Reading a minibinder interface through its mutations

The target is an OmpR/PhoB-type domain-containing protein from Betaproteobacteria.

Target sequence: MAFFIRLELQSQLPVCASWSRTMPSPSPLAEPVPAGRRLRFAGWTLDTGNRTLHHPDGQATRLSRSAHALLTAFLEHPFETLSRERLSSALLRDYTADDRLIDVHVSQIRRRLGRRNDGGAYIRTLRSEGYVFIVPVDVE

Starting minibinder: DPLKREATRIYLQFEYAVRREFHERGLTPLVAPILAVPPDSLEARAARMERLLALIDRVLDRRIQRRMRRFRRRFRRVLRRWRRQQRRQQ

Computed backbone of the complex, before any changes:
Amino acid sequence: MAFFIRLELQSQLPVCASWSRTMPSPSPLAEPVPAGRRLRFAGWTLDTGNRTLHHPDGQATRLSRSAHALLTAFLEHPFETLSRERLSSALLRDYTADDRLIDVHVSQIRRRLGRRNDGGAYIRTLRSEGYVFIVPVDVE
Amino acid sequence: DPLKREATRIYLQFEYAVRREFHERGLTPLVAPILAVPPDSLEARAARMERLLALIDRVLDRRIQRRMRRFRRRFRRVLRRWRRQQRRQQ
Repeated sequence: MAFFIRLELQSQLPVCASWSRTMPSPSPLAEPVPAGRRLRFAGWTLDTGNRTLHHPDGQATRLSRSAHALLTAFLEHPFETLSRERLSSALLRDYTADDRLIDVHVSQIRRRLGRRNDGGAYIRTLRSEGYVFIVPVDVE
Repeated sequence: DPLKREATRIYLQFEYAVRREFHERGLTPLVAPILAVPPDSLEARAARMERLLALIDRVLDRRIQRRMRRFRRRFRRVLRRWRRQQRRQQ
């Protein structure tokens, strides 16, 4: 019962990665990097501070900027359909996006995540609508 | 379309919950044939939900049955609004 209630509460809090409140670093080297969030799903952990994806068995892999941007967009909106246009906007900085590139990136993320132990996928294609992440996500 | 997105969200949360309950009980083979082909419309999702609930009613306890029926209530509320919207777009 408590887990079910948590899933419903998860649906009411879309955490858009709004980067609106960070104060600039006085350092001449770079703007301050905000404290990374850890996004957990099905035993995986994405550390957004260093773009590192932790497998449930402990293996860690650093993600490319594009893979990180797309996976973060999915994990911030679980069970929400993301159109190719919206996913392209998540890549805005890195690409002059078009819809064919999104399918390639999603395919690569799918391959990296593999299948769930219950036989389901992490990312489902919704024909003519886009893609959806179909696992609950906890924010740390 | 916000209504379609909301109904789809509720359906997918329901499907995840069903898959998990059956997996945790070692009953994945009972649900796998039903889930083999994903539904691609809200009407197909509605029909799939009814098939899964019928299986749940036969196999899982009443506490789980009640929890899964809450998904149906939420889904049907949104689906009814979406159907009205579709008729007006004619």

Every structure and outcome here is a computational prediction, and none comes from a binding assay.

Trial 1 changes the binder's K to R at position 4, H to Y at position 23 and D to S at position 40, for a large predicted loss. In the starting design, K4 on helix 1 forms a salt bridge with target E129, H23 on the same helix rests against target N117 and D118, and loop residue D40 pairs with target R127. The variant cannot be placed reliably, so the responsible mutation is unknown. The start remains the working design.

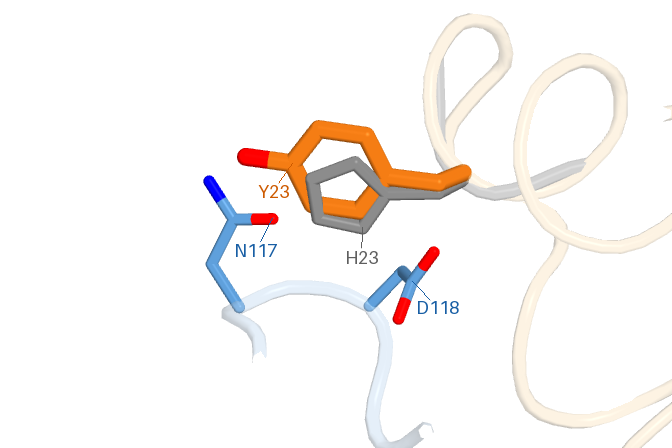
H to Y at position 23, overlaid on the earlier pose near target N117 and D118, with the old side chain gray, the new one orange and target residues blue. Each close-up shows one of several predicted models, with close polar atoms joined by dashes; the text goes by what most predictions agree on, which may be fewer bonds.

Trial 2 makes R to H at position 9, Q to M at position 13 and F to D at position 71, and is predicted to bind worse. Both helix 1 positions stay against target F79, but the binder shifts, and H9 hydrogen bonds to the backbone of F79 where R9 reached that of target P78. Position 71, on helix 4, has no lasting target contact, though burying a charge there, if it faces inward, could unsettle the binder itself.

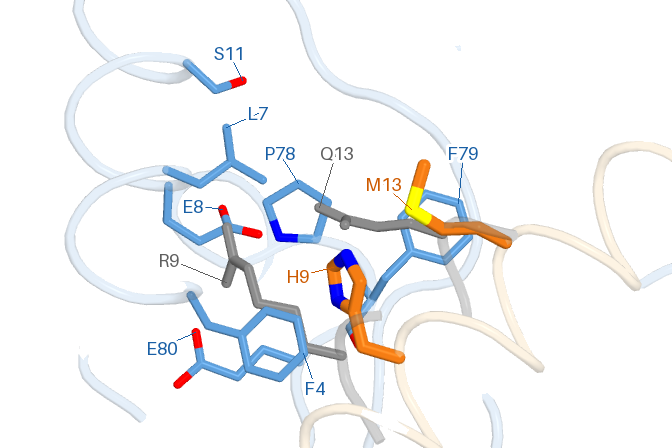
R to H at position 9 and Q to M at position 13, near target P78, F79 and E80.

In trial 3, the mutations are E to D at position 15, R to H at position 20 and D to S at position 40. The modelled interaction gets weaker. On helix 1, D15 keeps the salt bridge to target R124, and position 20 still only grazes target D118. S40 gives up the pairing with target R127, and binder R19 slips away from target G120. The shorter acid at 15 may need a less favorable pose to reach its partner.

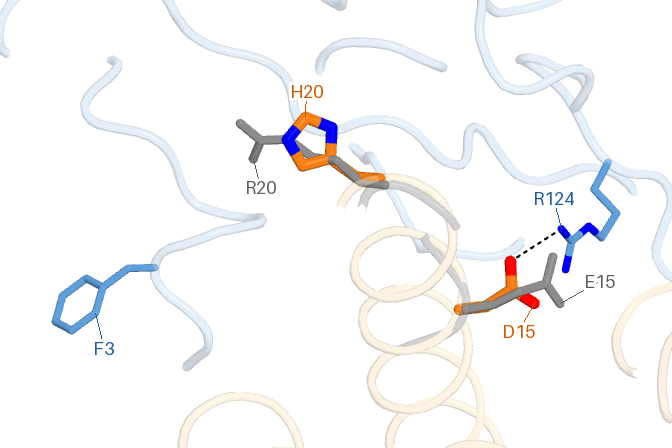
E to D at position 15 and R to H at position 20, with target F3 and R124.

Trial 4 combines R to F at position 9, R to G at position 20 and R to L at position 70, and is inferior by the score. F9 lies against target F79 and E80, but its ring cannot donate the hydrogen bond to P78. Glycine drops the faint contact with D118 and tends to weaken helices, so it is another suspect. Position 70, on helix 4, stays off the interface.

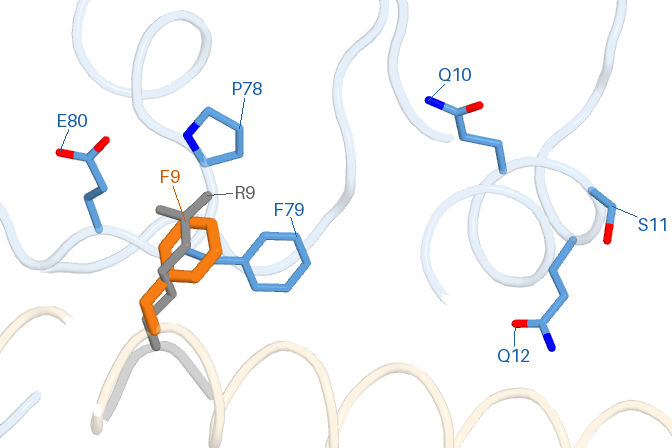
R to F at position 9, beside target P78, F79 and E80.

Trial 5 introduces Q to W at position 13, E to Y at position 15 and F to E at position 71. It is predicted to destabilize the complex severely, and no dependable bound structure emerges. Tyrosine lacks the charge that paired E15 with target R124, while tryptophan may be too bulky for the spot beside target F79.

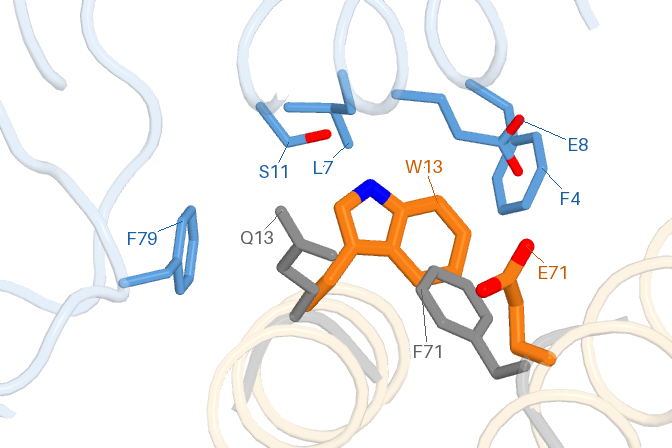
Q to W at position 13 and F to E at position 71, overlaid on the earlier pose with target F4, L7 and F79.

Trial 6 pairs R to Q at position 20 with P to E at position 38, and the prediction is essentially unchanged. Binder P38 sits in a loop against target R124. Glutamate keeps that contact and adds a salt bridge, while Q20 brushes D118 as arginine did. The extra bridge brings no net benefit here, and the working design stays as it is.

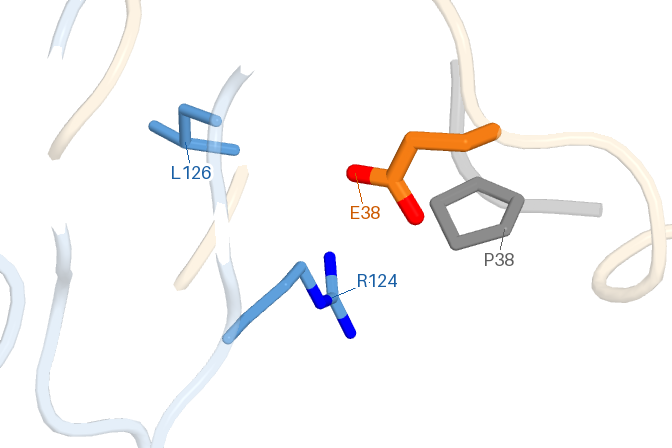
P to E at position 38, with target R124 and L126.

Trial 7 makes A to D at position 17, P to E at position 38 and R to L at position 67. The score is about level. E38 again bridges to target R124, while position 17 on helix 1 and position 67 on helix 4 make no stable target contact. An exposed salt bridge competes with water, which may explain why it adds so little.

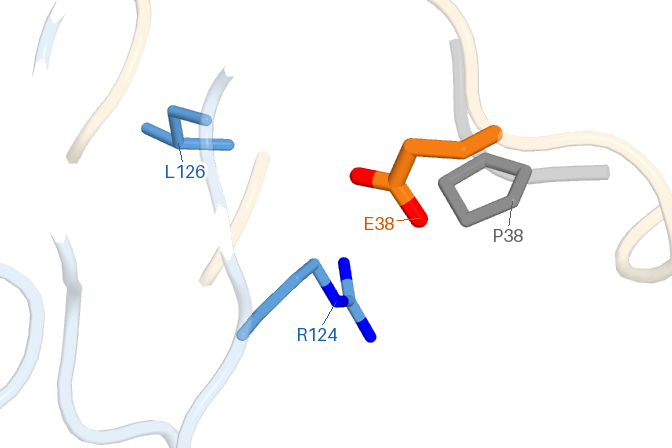
P to E at position 38 in this variant, next to target R124 and L126.

Trial 8 brings K to Y at position 4, Y to W at position 16 and P to E at position 38, and is predicted to bind about as well as before. Y4 replaces the salt bridge to target E129 with a hydrogen bond, and binder R45 on helix 3 picks up a bridge to that acid. On helix 1, Y16 lay against target F79, R116, V135 and P136; tryptophan keeps F79 and P136 and trades the others for I134. E38 meets target R124 and L126. A different aromatic ring seems acceptable at 16, but the variant is not carried forward.

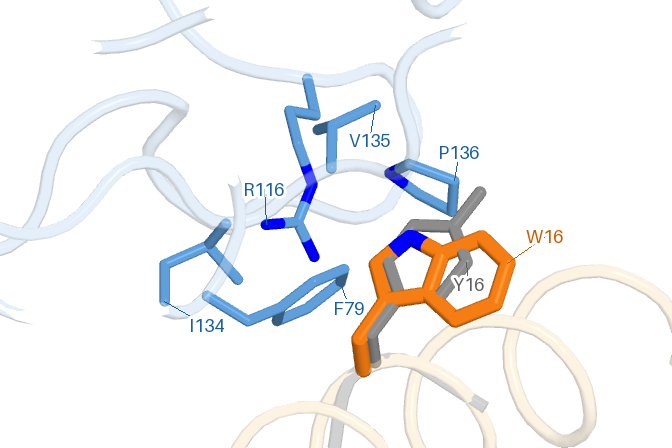
Y to W at position 16, among target F79, R116, I134, V135 and P136.

Trial 9 changes L to F at position 12 and R to M at position 20, and is predicted to bind much worse. Binder L12, on helix 1, sits against V132 and I134, a hydrophobic patch on the target, whereas R20 hardly reaches D118. The variant has no trustworthy placement, and the old contacts do not explain so large a drop.

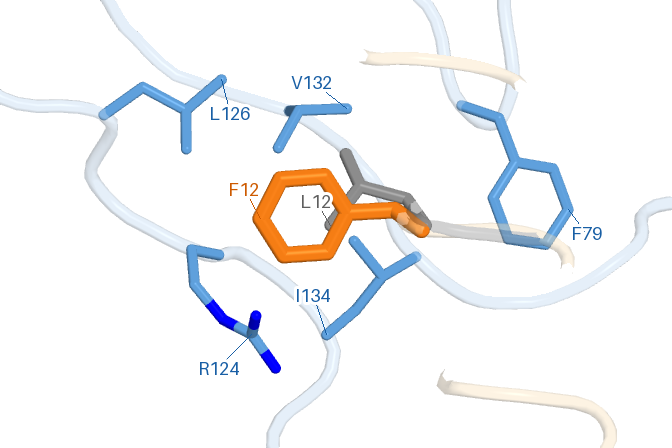
L to F at position 12, overlaid on the earlier pose among target F79, R124, L126, V132 and I134.

Trial 10 makes R to Q at position 9, R to Q at position 70 and F to I at position 71, giving a predicted loss. Q9 still touches target F79 but lacks the hydrogen bond to P78, and the two helix 4 positions remain away from the target. Histidine, phenylalanine and glutamine at 9 have each missed that bond in a losing variant. This suggests that arginine's reach is useful, although other mutations were always present.

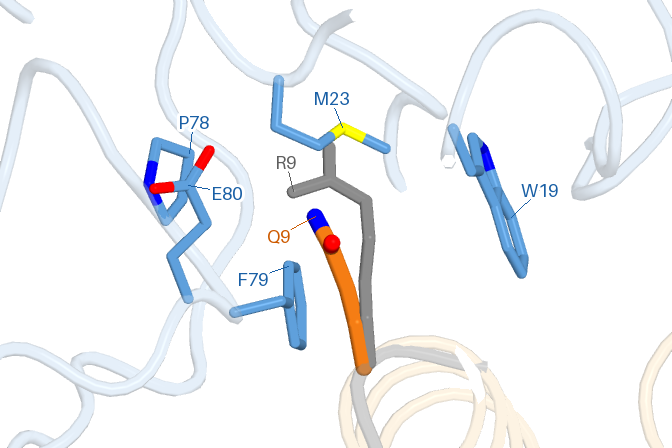
R to Q at position 9, with the old binder overlaid on the new pose near target P78, F79 and E80.

Trial 11 combines R to S at position 20, D to I at position 40 and R to K at position 70. The modelled interaction is about as strong as before, and the working design stands. S20 skims target D118, K70 is off the interface, and I40 keeps only a faint touch on target R127. The salt bridge from position 40 therefore looks dispensable.

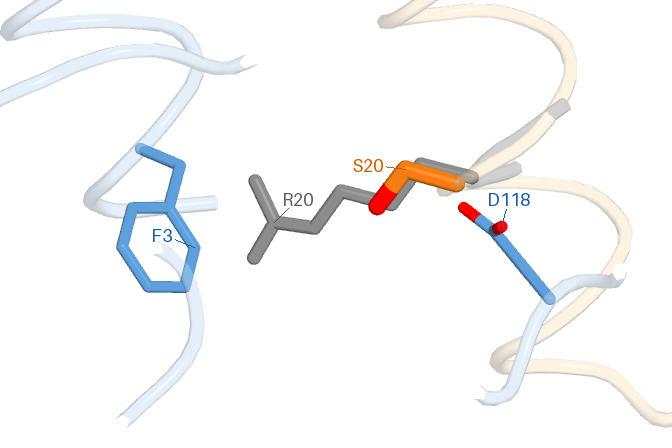
R to S at position 20, with target F3 and D118.

Trial 12 pairs L to F at position 12 with Q to M at position 13, for a predicted gain. F12 keeps leucine's contacts with target V132 and I134 and extends to F79 and L126, plausibly covering more of the hydrophobic patch. M13 offers F79 a less polar neighbor than glutamine. As the binder resettles, its D40 hydrogen bonds to the backbone of target R127 and its R45 bridges to target E129, while its H23 leaves N117.

Both mutations enter the working design. Each appeared earlier in a losing variant, so their effect seems to depend on their company, and neither can take sole credit.

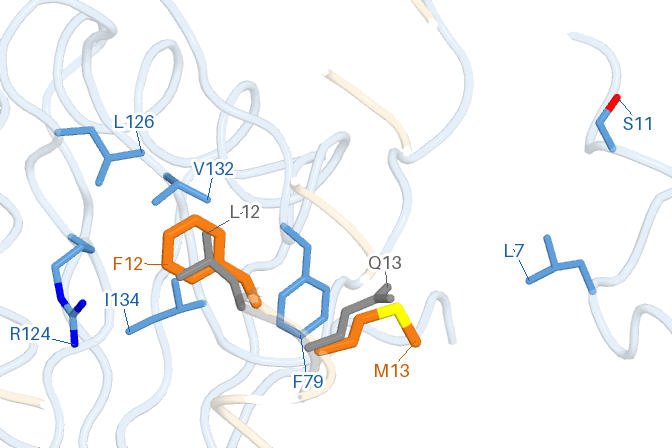
L to F at position 12 and Q to M at position 13, with target F79, L126, V132 and I134.

Trial 13 makes F to Y at position 12, Y to K at position 16 and R to K at position 19, and is far inferior by the score. No reliable complex is modelled. Tyrosine would bring a hydroxyl to the hydrophobic patch, and K16 would swap a ring for a positive charge near target R116. R19, on helix 1, lies along target D118 and G120 despite the like charges of R116 and R124 nearby, and lysine may not reproduce that fit.

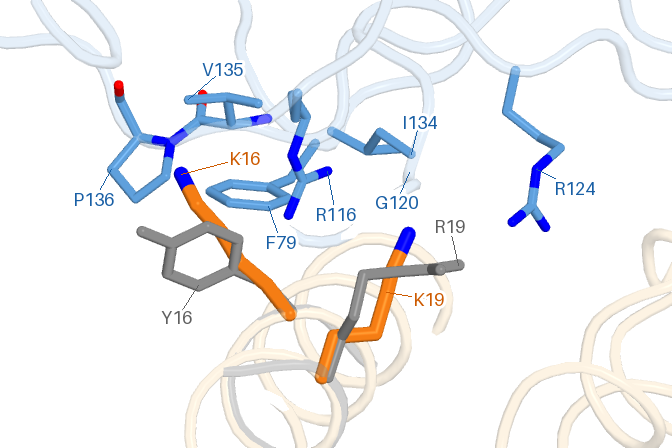
Y to K at position 16 and R to K at position 19, overlaid on the earlier pose near target F79, R116, G120 and R124.

In trial 14, the mutations are E to R at position 15, L to M at position 35 and R to M at position 45. The modelled interaction gets much weaker, with no convincing bound pose. Binder L35, on helix 2, hydrogen bonds to target R124 through its backbone, which methionine could also do. M45 cannot bridge to E129. The likeliest problem is R15, which would turn attraction to R124 into repulsion.

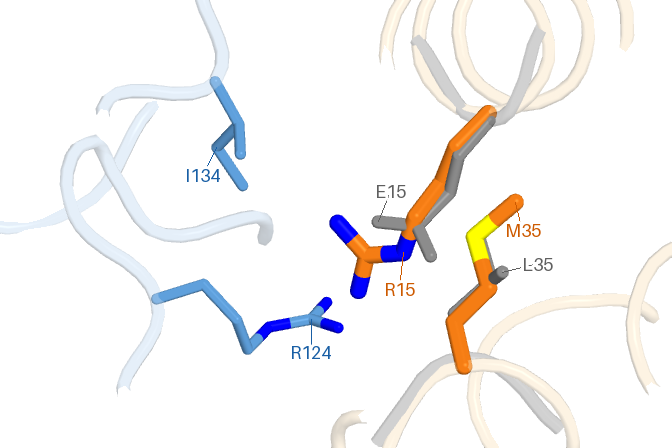
E to R at position 15 and L to M at position 35, overlaid on the earlier pose with target R124 and I134.

Trial 15 changes F to M at position 12 and H to Y at position 23, and the predicted loss is large. The binder's placement becomes uncertain. Flexible methionine may cover the patch around target V132 less well than a ring, and tyrosine may crowd the D118 loop. Y23 was also part of the steep drop in trial 1, which makes it suspect without isolating it.

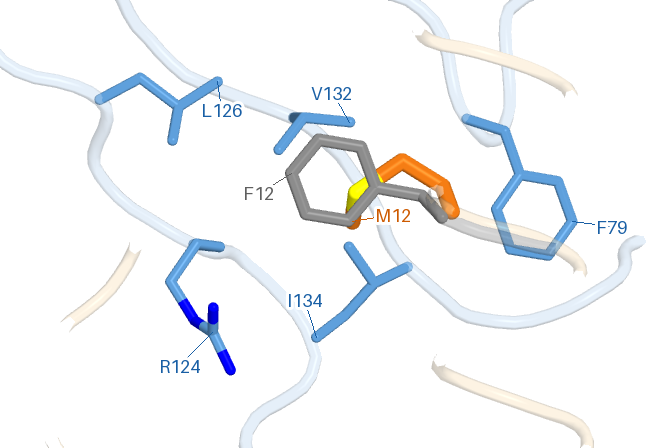
F to M at position 12, overlaid on the earlier pose among target F79, R124, L126, V132 and I134.

Trial 16 makes R to K at position 5 and R to A at position 45, and is predicted to destabilize the complex. On helix 1, R5 rested against target E80; K5 forms a salt bridge with it but also approaches the positive target R86. A45 loses the bridge to E129 and puts nothing in its place, and binder D40 loses its backbone bond to R127. These costs may outweigh the new contacts of binder F12 with R124 and binder H23 with N117.

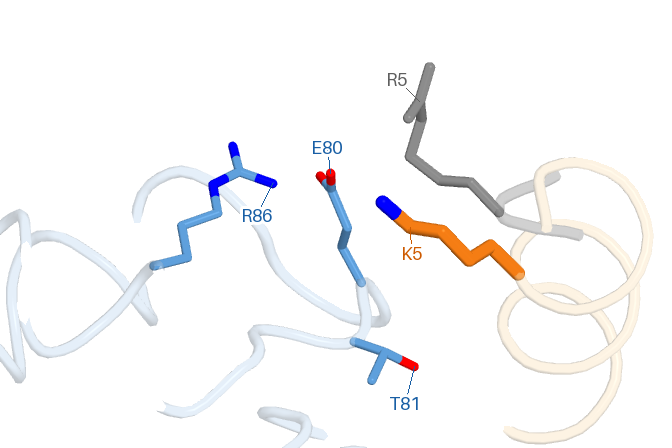
R to K at position 5, with target E80, T81 and R86.

Trial 17 pairs E to V at position 15 with R to Y at position 19. It is predicted to bind far worse, and the model cannot settle on a complex. Valine removes the acid facing target R124, and tyrosine may fit poorly along D118 and G120. Every variant lacking an acid at 15 has dropped steeply, which suggests that this charge pair helps anchor the helix.

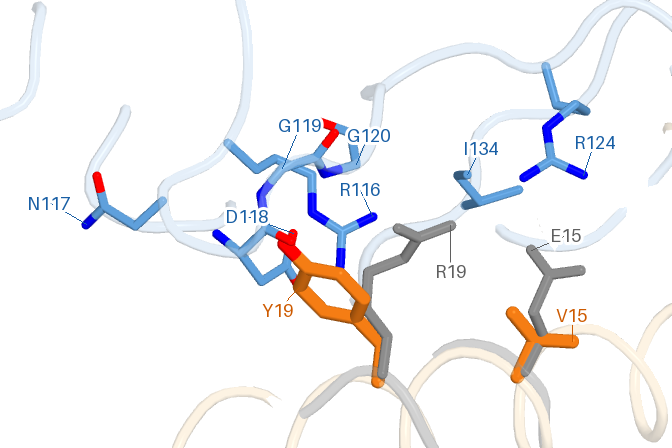
E to V at position 15 and R to Y at position 19, overlaid on the earlier pose near target R116, D118, G120 and R124.

Trial 18 introduces R to Y at position 9 and Y to I at position 16, for a heavy predicted loss. Both positions touch target F79 in the working design, where R9 no longer shows its bond to P78. The variant gives no credible pose to inspect, but isoleucine may be too short to span F79 and P136 as tyrosine and tryptophan do.

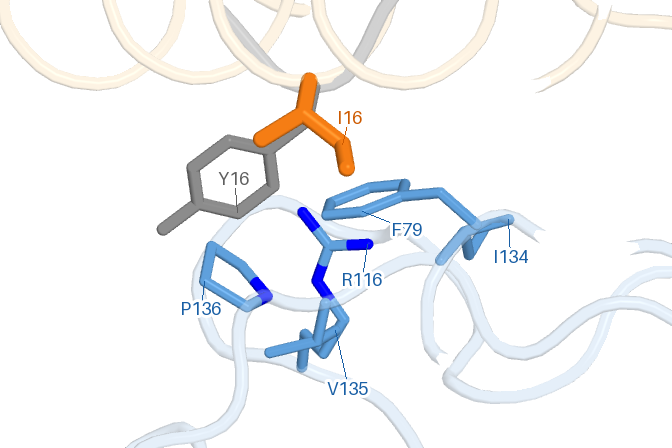
Y to I at position 16, overlaid on the earlier pose among target F79, R116, V135 and P136.

Trial 19 combines P to E at position 38, S to T at position 41 and R to F at position 45, and is predicted to bind better. E38 adds its salt bridge to target R124. In the same loop, T41 drops serine's slight contact with E129, and F45 trades the bridge to E129 for a light touch on target L126. Binder F12 now reaches R124 and binder H23 regains N117 with a backbone hydrogen bond, while binder D40 loses its bond to R127. Since E38 was in three neutral variants, the gain may come from the combination or the adjusted pose. All three mutations are kept.

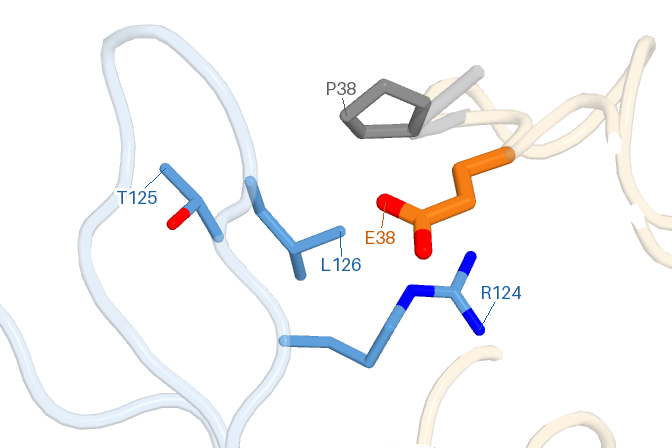
P to E at position 38, alongside target R124, T125 and L126.

This is the best design of the run, carrying F12, M13, E38, T41 and F45. It has a confidently modelled interface and is predicted to bind far better than the start.

Final minibinder: DPLKREATRIYFMFEYAVRREFHERGLTPLVAPILAVEPDTLEAFAARMERLLALIDRVLDRRIQRRMRRFRRRFRRVLRRWRRQQRRQQ

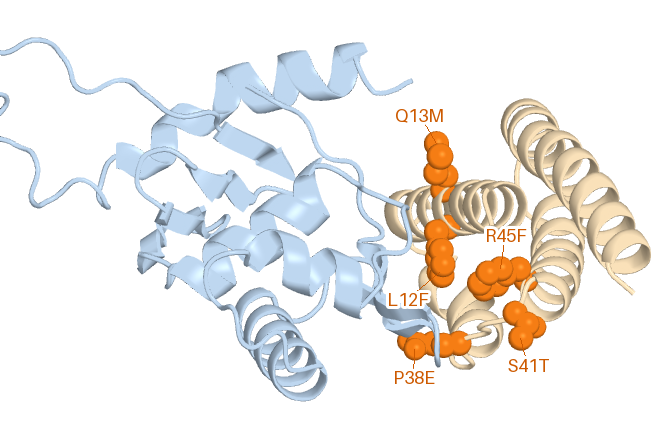
The final complex, with the target pale blue, the binder pale orange and side chains that differ from the start as orange spheres.

The predictions favor a binder whose first helix covers the target's hydrophobic surface and meets the charges around it. They favor phenylalanine at 12 against target F79, L126, V132 and I134, together with methionine at 13, and a large aromatic at 16 between F79 and P136. Target R124 is best met by glutamate at 15, with a second glutamate at 38 as a compatible addition. Arginine at 9 beside F79 is worth keeping, as are arginine at 19 and histidine at 23 along the target's N117 to G120 loop. Position 4 can meet E129 with a charge or a hydrogen bond, and the salt bridges from 40 and 45 appear optional.

The predictions argue against removing or reversing the charge at 15, losing the ring at 16, putting tyrosine at 19 or 23, and placing an acid at 71. Because every trial changes several residues, these preferences are inferences from combinations.